# Shaping a nanobody against a Nostocales toxin

The target, a toxin from Nostocales: MSRRCELTELADQDIFEVSVYVAQNLGVAAAQRFIDTINEKFQLLANSPGLGRSRLDLAPELRSFPVGKYIIFYRPISEGILVVRVLHGARDITSIFEAEQDS

The starting binder, a nanobody (VHH): QVQLVETGGGLVQAGGSLRLSCATSGFISRLSIMGWYRQAPGKERELVASIFSGGITDYADSVKGRFTISRDNAKNTISLEMNSLKPDDTAVYYCNIYQGTGGITDNWGQGTQVTVSS

Predicted complex (target, then binder):
């Protein structure tokens, strides 16, 4: 059985928004390559959840893994990972996670 | 499994028009990319047009301005409107879906023949 890769609603929306941006600016083929790459990395992380860097500075149990200009933020779960966000590395990551913690 | 059925092919004179349709069924991710490919005898299959969620499209240079891909979510169909047809457009046309989520699969229809006579 493949290990589980679950996405939060926000992560699902992040991936969709990045894919649309890539398609609009670089073309549909580039969006396809982005989607292939992100799914490949999700499976890699689901199989080896410890590969990412610990991000306890942002949230408990959070880890990060870079993919090009973007960063996958995830937590290990039983038999896989939960993808929390997929954010452009130039964004103010700390402020994004501070806003979510205060909720 | 996604199922694909192409219709609308046929024989048409140069300068004419055809509309191809591809009926789709089954689960389709919002990250899917749908497209039309064609293959002429002795040639490699080539992308003609693709459409991504949100209506973003791409076209081969050889068909830009003449062909239009569209998607009707209510009818679960993808269409290719082909205008100003040339003999070089003669090929078998295939509908394709690339799913963009875990378990990525390419799904192809059986193809429909388009023949453009001089």
């Amino acid at each position: 059985m493949s290990r589980r890769c679950e996405l939060t609603e926000l992560a699902d929306q992040d991936i969709f928004e990045v894919s649309v941006y890539v398609a609009q600016n670089l073309g549909v083929a580039a969006a396809q390559r982005f989607i292939d790459t992100i799914n490949e990395k999700f499976q890699l992380l689901a199989n080896s959840p410890g590969l990412g860097r610990s991000r306890l500075d942002l949230a408990p149990e959070l880890r990060s893994f870079p993919v090009g200009k973007y960063i996958i933020f995830y937590r290990p779960i039983s038999e896989g990972i939960l993808v929390v966000r997929v954010l452009h590395g130039a964004r103010d990551i700390t402020s994004i996670f501070e806003a979510e913690q205060d909720s | 499994q996604v199922q694909l059925v192409e219709t609308g092919g046929g024989l048409v004179q140069a300068g004419g028009s055809l509309r191809l349709s591809c009926a789709t069924s089954g689960f389709i991710s919002r990250l899917s990319i749908m497209g039309w490919y064609r293959q002429a005898p002795g040639k490699e299959r080539e992308l003609v047009a693709s459409i991504f969620s949100g209506g973003i499209t791409d076209y081969a240079d050889s068909v830009k301005g003449r062909f239009t891909i569209s998607r009707d979510n209510a009818k679960n169909t993808i269409s290719l409107e082909m205008n100003s047809l040339k003999p070089d457009d003669t090929a078998v046309y295939y509908c394709n879906i690339y799913q963009g989520t875990g378990g990525i699969t390419d799904n192809w229809g059986q193809g429909t023949q388009v023949t453009v006579s001089s």

The binding site was mostly helical. Target residues Ile15, Phe16, Val20, Ala23, Val28 and Ile35 formed a hydrophobic surface, accompanied by the polar Asp12, Gln13, Gln32, Asp36 and Asn39. The nanobody met this site with all three of its binding loops, CDR1, CDR2 and CDR3. Residue numbers run sequentially along each chain and follow no antibody scheme.

Every structure and outcome here was predicted by computer, and none came from an assay. A script chose the changes, and each mutant was built from and compared with the best design so far, called the incumbent.

## 1. Gly102 to Arg

Changing Gly102 to Arg in CDR3 left predicted affinity about level, and the starting design remained the incumbent. The glycine had only grazed target Asn39, and the much longer arginine found no lasting partner. Binder Leu31 also lost contact with target Ile35, at no evident cost.

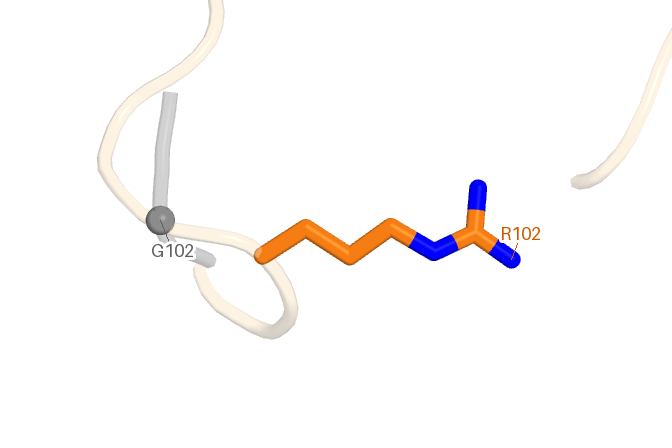
Gly102 to Arg, with the old side chain in gray and the new in orange; target residues, blue in these close-ups, are too distant to appear here. In every panel, a dashed line is a polar contact in that particular model; a bond that most other predictions lack is treated as absent in the text.

## 2. Ile33 to Met

With Ile33 changed to Met in CDR1, predicted affinity fell sharply. The isoleucine had rested against target Val28 and Gln32, whereas the mutant could not be placed reliably on the toxin. A compact, branched side chain may suit this spot better than a long, flexible one, though there were no trustworthy new contacts to confirm that.

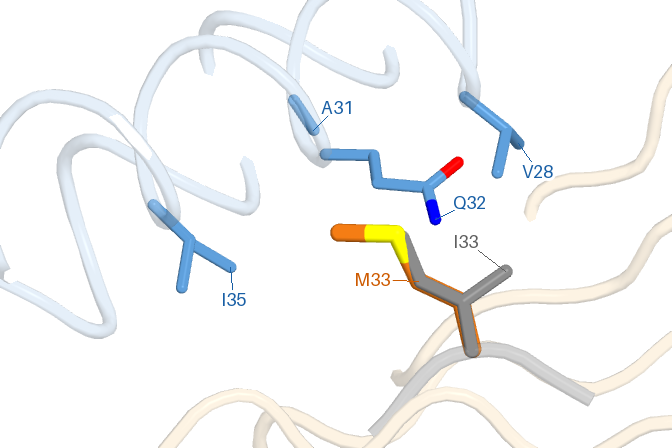
Ile33 to Met, beside target Val28, Ala31, Gln32 and Ile35.

## 3. Ile33 to Ser and Ser53 to Trp

The mutant pairing Ile33 to Ser in CDR1 with Ser53 to Trp in CDR2 ranked far lower. No convincing bound arrangement emerged. Serine would remove much of the nonpolar surface facing target Val28 and Gln32, while tryptophan could crowd target Phe16, which the small Ser53 had touched. Either change could have been responsible.

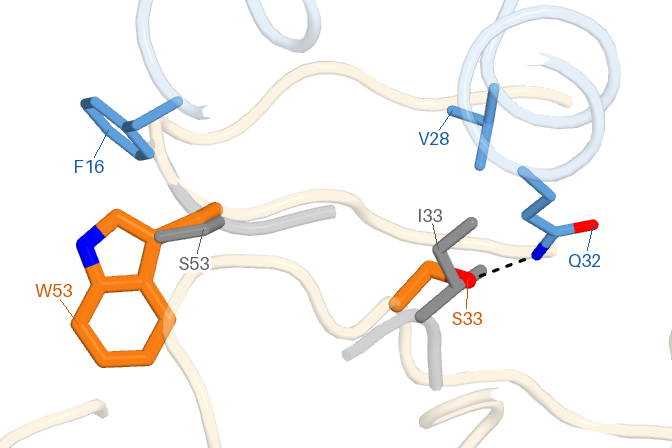
Ile33 to Ser and Ser53 to Trp, with target Phe16, Val28 and Gln32.

## 4. Tyr98 to Arg and Gly102 to Asn

Two CDR3 changes, Tyr98 to Arg and Gly102 to Asn, raised predicted affinity, and this mutant became the incumbent. Tyr98 had lain against target Gln32 and hydrogen-bonded to target Asp36. Arginine kept the first contact and turned the second into a salt bridge, offering a positive charge to the acidic side chain.

Asn102 hydrogen-bonded to the backbone of target Cys5 and, through its own backbone, to target Asn39. Elsewhere, binder Ile104 gained contact with target Asp36, and binder Asp58 lost its hydrogen bond to the backbone of target Val28. This comparison alone could not divide the credit between the changes.

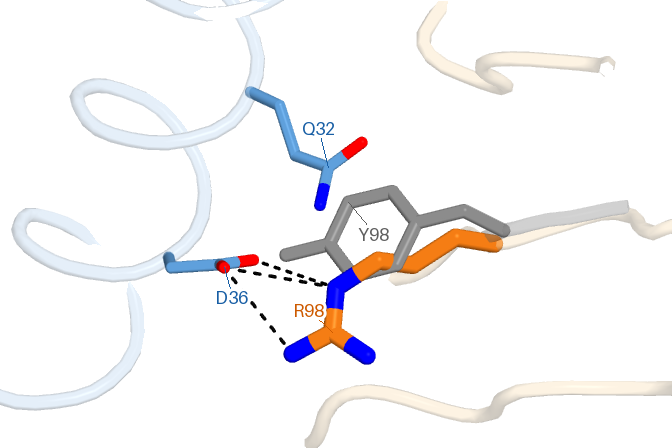
Tyr98 to Arg, next to target Gln32 and Asp36.

## 5. Arg30 to Tyr and Phe52 to Leu

Combining Arg30 to Tyr in CDR1 with Phe52 to Leu in CDR2 sent predicted affinity steeply down. Arg30 had formed a salt bridge with target Asp12, hydrogen-bonded to Gln13 and leaned on Phe16. Phe52 had covered target Ser19, Val20, Ala23, Val28 and Ile35. The mutant had no dependable docked structure, perhaps because it gave up both a charge pair and a broad aromatic contact.

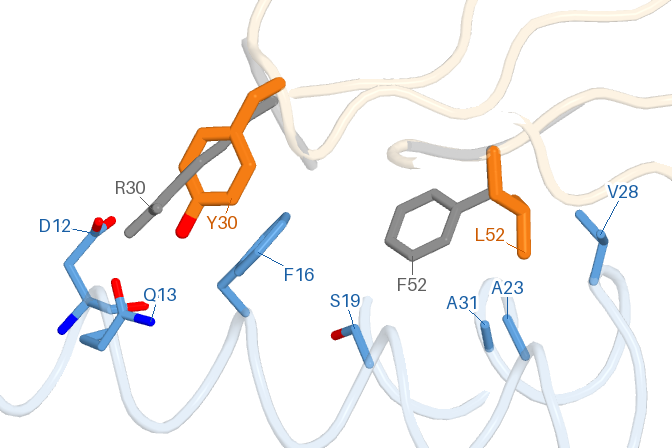
Arg30 to Tyr and Phe52 to Leu, overlaid on the incumbent's pose near target Asp12, Gln13, Phe16, Ser19 and Val28.

## 6. Phe52 to Arg and Asn102 to Arg

Phe52 to Arg together with Asn102 to Arg ranked far below the incumbent. Its position on the toxin was uncertain, so no new contacts could be read. Placing a charge on the largely hydrophobic patch beneath Phe52 seemed the likelier problem, although the Asn102 side chain that had bonded to target Cys5 was gone too.

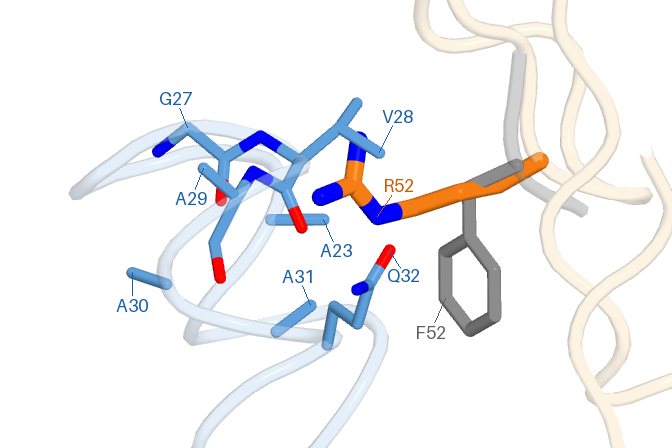
Phe52 to Arg, overlaid on the incumbent's pose near target Ala23, Val28, Ala31 and Gln32.

## 7. Phe52 to Tyr and Gly100 to Asp

When Phe52 to Tyr was joined by Gly100 to Asp in CDR3, predicted affinity fell. Tyrosine preserved the ring's contacts and added a hydrogen bond to target Ser19. Asp100 settled against target Asn39, while binder Asn102 lost its backbone bond to that residue. Both changes put polar groups near nonpolar surface, where shedding water may have cost more than the new contacts repaid.

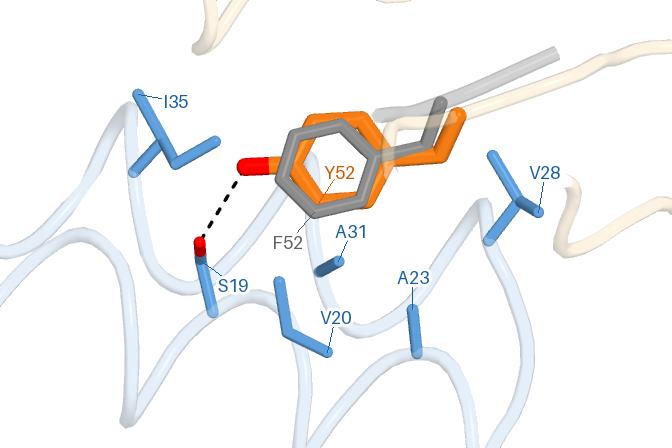
Phe52 to Tyr, among target Ser19, Val20, Ala23, Val28 and Ile35.

## 8. Asn102 to Arg

On its own, Asn102 to Arg ranked about even with the incumbent and was not kept. Arginine traded the hydrogen bond to target Cys5 for a salt bridge with target Glu6 and contact with Leu7, retaining the backbone bond to Asn39. Its harmlessness here pointed to Phe52 to Arg as the damaging change in mutant 6.

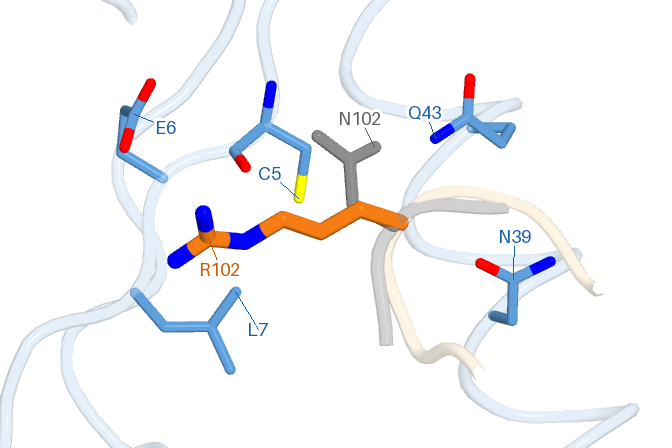
Asn102 to Arg, with target Cys5, Glu6, Leu7 and Asn39.

## 9. Arg30 to Met

Arg30 to Met caused a large fall in predicted affinity. Methionine still lay against target Phe16, but the salt bridge to Asp12 and the hydrogen bond to Gln13 disappeared, and binder Leu31 parted from target Ile35. The nonpolar stem of arginine was apparently not enough: its charged tip seemed to provide much of its value.

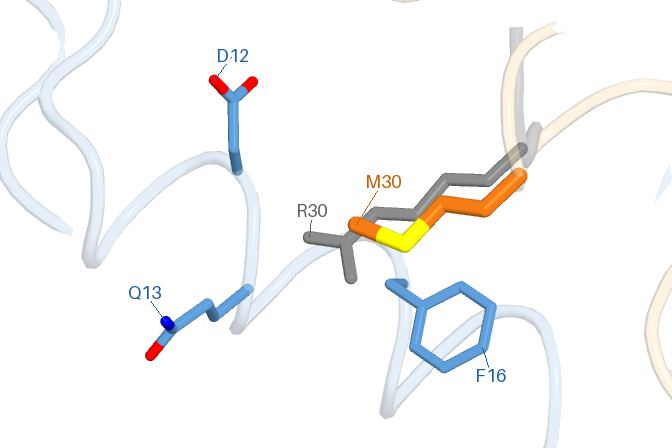
Arg30 to Met, facing target Asp12, Gln13 and Phe16.

## 10. Leu31 to Pro

The CDR1 mutant Leu31 to Pro ranked lower. Leucine had reached target Ile15, Phe16 and Ile35, and proline no longer reached Ile15. Other contacts shifted: binder Phe52 exchanged target Ile35 for Ala31, and binder Asn102 lost its bond to target Asn39. Proline's shorter reach and its constraint on the backbone could both have contributed.

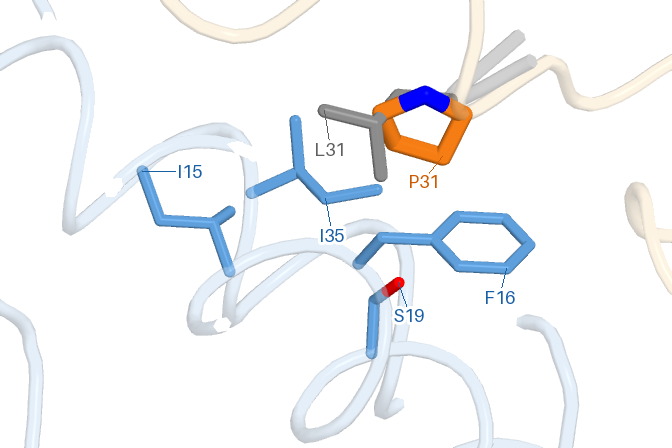
Leu31 to Pro, beside target Ile15, Phe16, Ser19 and Ile35.

## 11. Asn102 to Gly

Returning Asn102 to Gly made little difference to predicted affinity, so the incumbent kept its asparagine. The bond to target Cys5 vanished, the backbone bond to target Asn39 survived, and binder Thr101 picked up target Leu7. Since this mutant differed from the start only by Tyr98 to Arg, that change appeared to account for the gain in mutant 4.

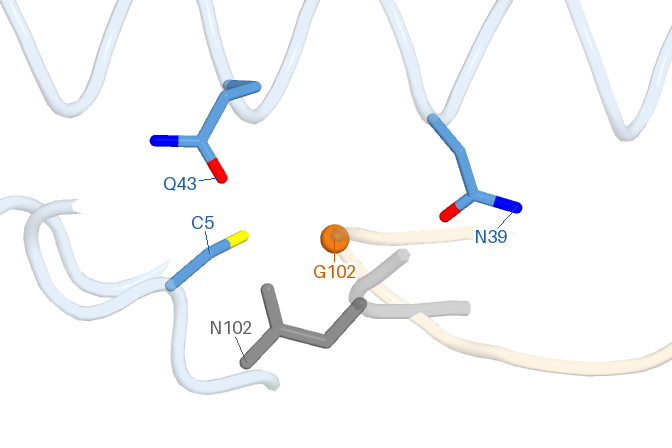
Asn102 to Gly, near target Cys5, Asn39 and Gln43.

## 12. Arg30 to Glu and Asn102 to His

After Arg30 to Glu and Asn102 to His, predicted affinity dropped a long way. Glu30 retained only the contact with target Phe16 and brought a negative charge to a position that had paired with target Asp12. His102 touched target Leu7 but made neither of asparagine's hydrogen bonds. Given the tolerance of position 102 so far, the charge reversal was the more probable cause.

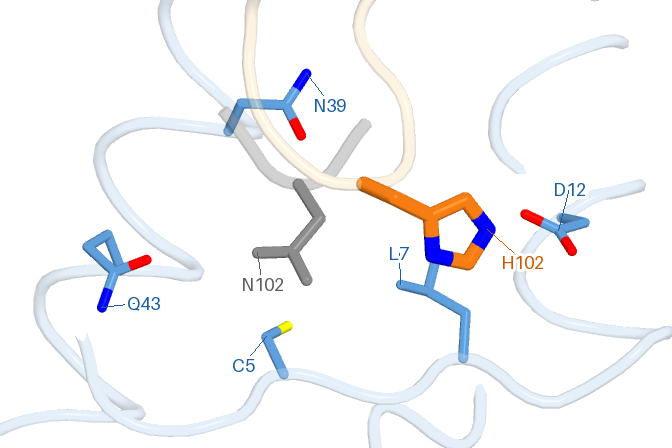
Asn102 to His, with target Cys5, Leu7, Asp12 and Asn39.

## 13. Leu31 to Pro and Ser53 to Thr

Leu31 to Pro, this time with Ser53 to Thr, ranked below the incumbent. Proline again missed target Ile15, and binder Asn102 again lost its bond to target Asn39. Threonine touched target Phe16 as serine had. The resemblance to mutant 10 suggested that proline drove the loss and threonine failed to offset it.

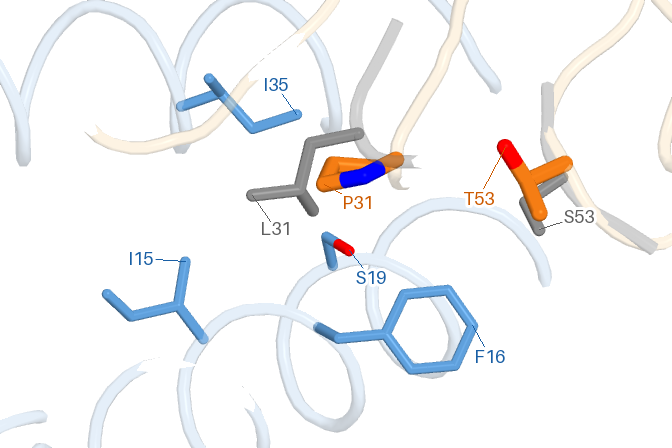
Leu31 to Pro and Ser53 to Thr, around target Ile15, Phe16, Ser19 and Ile35.

## 14. Ile56 to Val

Trimming Ile56 to Val in CDR2 lowered predicted affinity. Valine, one carbon smaller, kept the contacts with target Ala23 and Gln24 and even added Val28, so the local contacts did not explain the result. The cost may have lain farther away, where binder Leu31 left target Ile35 and binder Asn102 lost its bond to target Asn39.

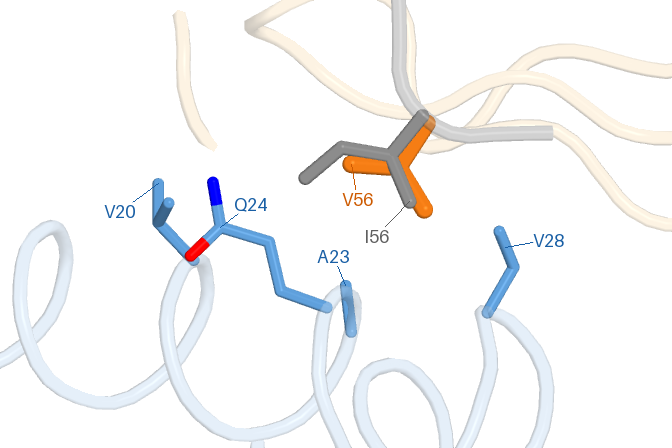
Ile56 to Val, against target Val20, Ala23, Gln24 and Val28.

## 15. Phe52 to Tyr and Gly103 to Arg

The pair of Phe52 to Tyr and Gly103 to Arg, the latter in CDR3, ranked lower. Tyrosine once more kept the ring's contacts and bonded to target Ser19. Gly103 had skimmed target Asn39, and arginine held on to nothing. Both mutants carrying Tyr52 had now lost ground, which cast suspicion on its hydroxyl, although neither tested it alone.

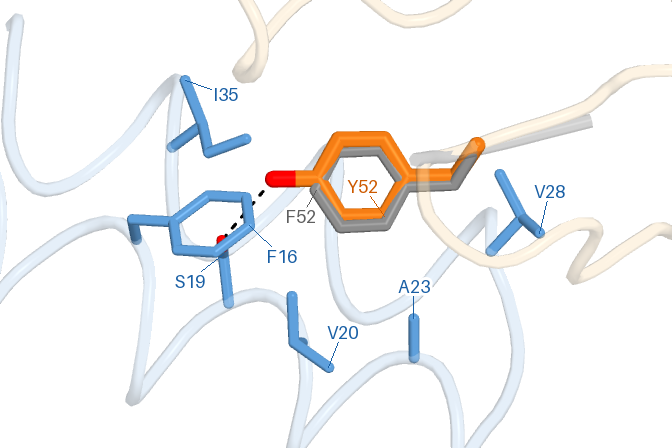
Phe52 to Tyr, surrounded by target Phe16, Ser19, Val20, Ala23, Val28 and Ile35.

## 16. Leu31 to Ile and Thr101 to His

With Leu31 to Ile in CDR1 and Thr101 to His in CDR3, predicted affinity declined. Isoleucine met target Ile15, Phe16 and Ile35 just as leucine had, and histidine firmed up a marginal contact with target Leu7. Binder Asn102 lost its backbone bond to target Asn39, but the contacts otherwise offered little explanation and singled out neither change.

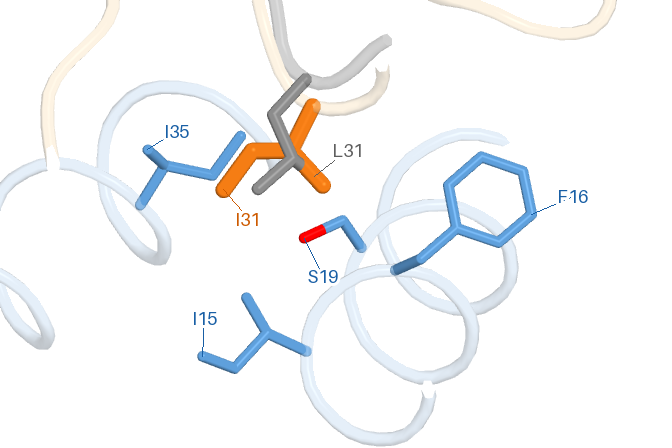
Leu31 to Ile, next to target Ile15, Phe16, Ser19 and Ile35.

## 17. Gly100 to Leu

Gly100 to Leu ranked higher and became the incumbent, carrying Arg98 and Asn102 with it. Glycine had scarcely reached target Ile35 and Asn39, whereas leucine sat against both. Binder Leu31 and Phe52 gave up their contacts with target Ile35, and Phe52 also exchanged target Ala23 for Phe16.

Leucine probably filled an underused space beside the hydrophobic surface. That reading also fitted mutant 7, where a charged aspartate at this position had engaged only target Asn39.

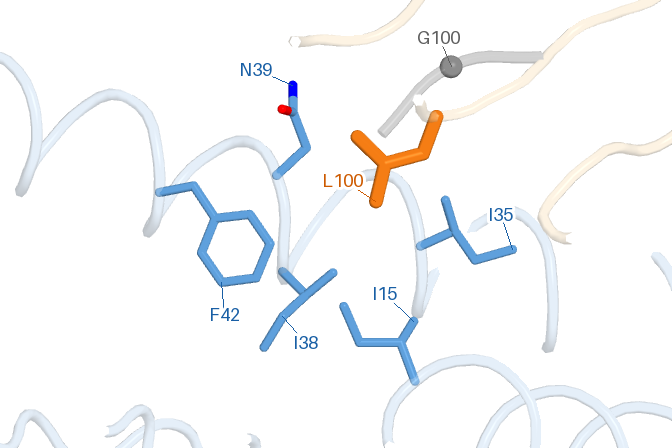
Gly100 to Leu, among target Ile15, Ile35, Ile38, Asn39 and Phe42.

## 18. Ile33 to Leu

Changing Ile33 to Leu brought predicted affinity down heavily. Leucine still touched target Val28 and Gln32, and binder Phe52 moved from target Phe16 back to Ala23, which hardly explained so large a loss. Taken with the methionine and serine mutants, the result suggested a need for isoleucine's particular shape, hydrophobic and branched close to the backbone.

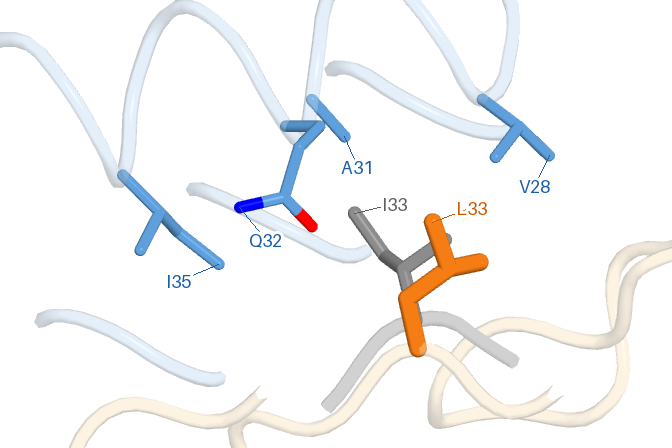
Ile33 to Leu, with target Val28, Ala31, Gln32 and Ile35.

## 19. Leu31 to Ile and Ile104 to Gln

Leu31 to Ile combined with Ile104 to Gln in CDR3 ranked lower than the incumbent. Ile31 added contact with target Ile35 while binder Leu100 lost it, and binder Phe52 slipped off target Val28. Gln104 did not maintain isoleucine's contact with target Asn39. Either the rearranged packing or the loss at position 104 could have been to blame.

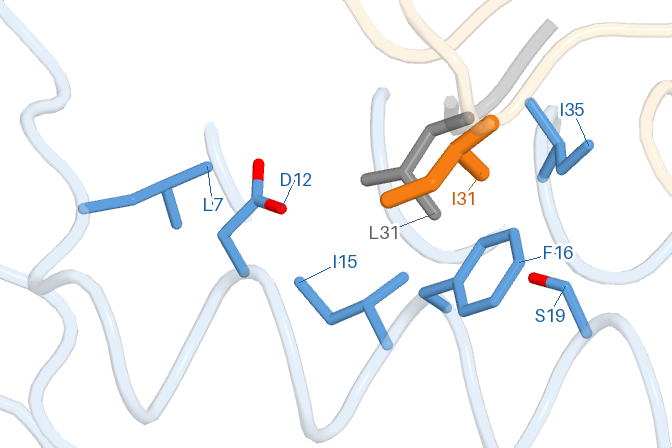
Leu31 to Ile, near target Leu7, Asp12, Ile15, Phe16 and Ile35.

## What this target wants from a binder

The best design overall was mutant 17, which carried Tyr98 to Arg, Gly100 to Leu and Gly102 to Asn. It ranked far higher than the start, and its interface was predicted with confidence.

Its sequence: QVQLVETGGGLVQAGGSLRLSCATSGFISRLSIMGWYRQAPGKERELVASIFSGGITDYADSVKGRFTISRDNAKNTISLEMNSLKPDDTAVYYCNIRQLTNGITDNWGQGTQVTVSS

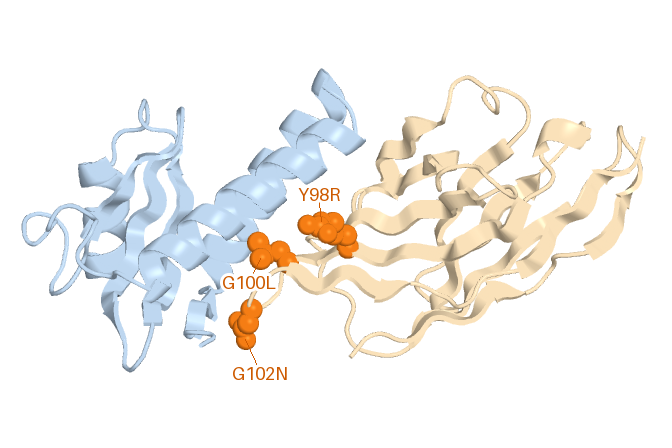
The whole final complex, with the target in pale blue, the binder in pale orange and the side chains that differ from the start as orange spheres.

The predictions favored hydrophobic packing supported by arginines paired with the toxin's aspartates: binder Arg30 with target Asp12, and binder Arg98 with target Asp36. For the packing, they favored Leu31 against target Ile15 and Phe16, Ile33 against target Val28 and Gln32, Ile56 against target Ala23 and Gln24, and Leu100 against target Ile35 and Asn39. A plain aromatic ring also appeared preferable at binder position 52, though it was never changed alone. Position 102 was permissive, accepting Gly, Asn or Arg about equally.

The predictions argued against removing or reversing the charge at binder position 30, putting proline at 31 or placing a charge at 52. They also warned against assuming that similar side chains are interchangeable, since Ile33 to Leu and Ile56 to Val both lowered predicted affinity. An added hydrogen bond or salt bridge was no guarantee of a gain, and the favored changes were those that matched an acidic or hydrophobic partner already within reach.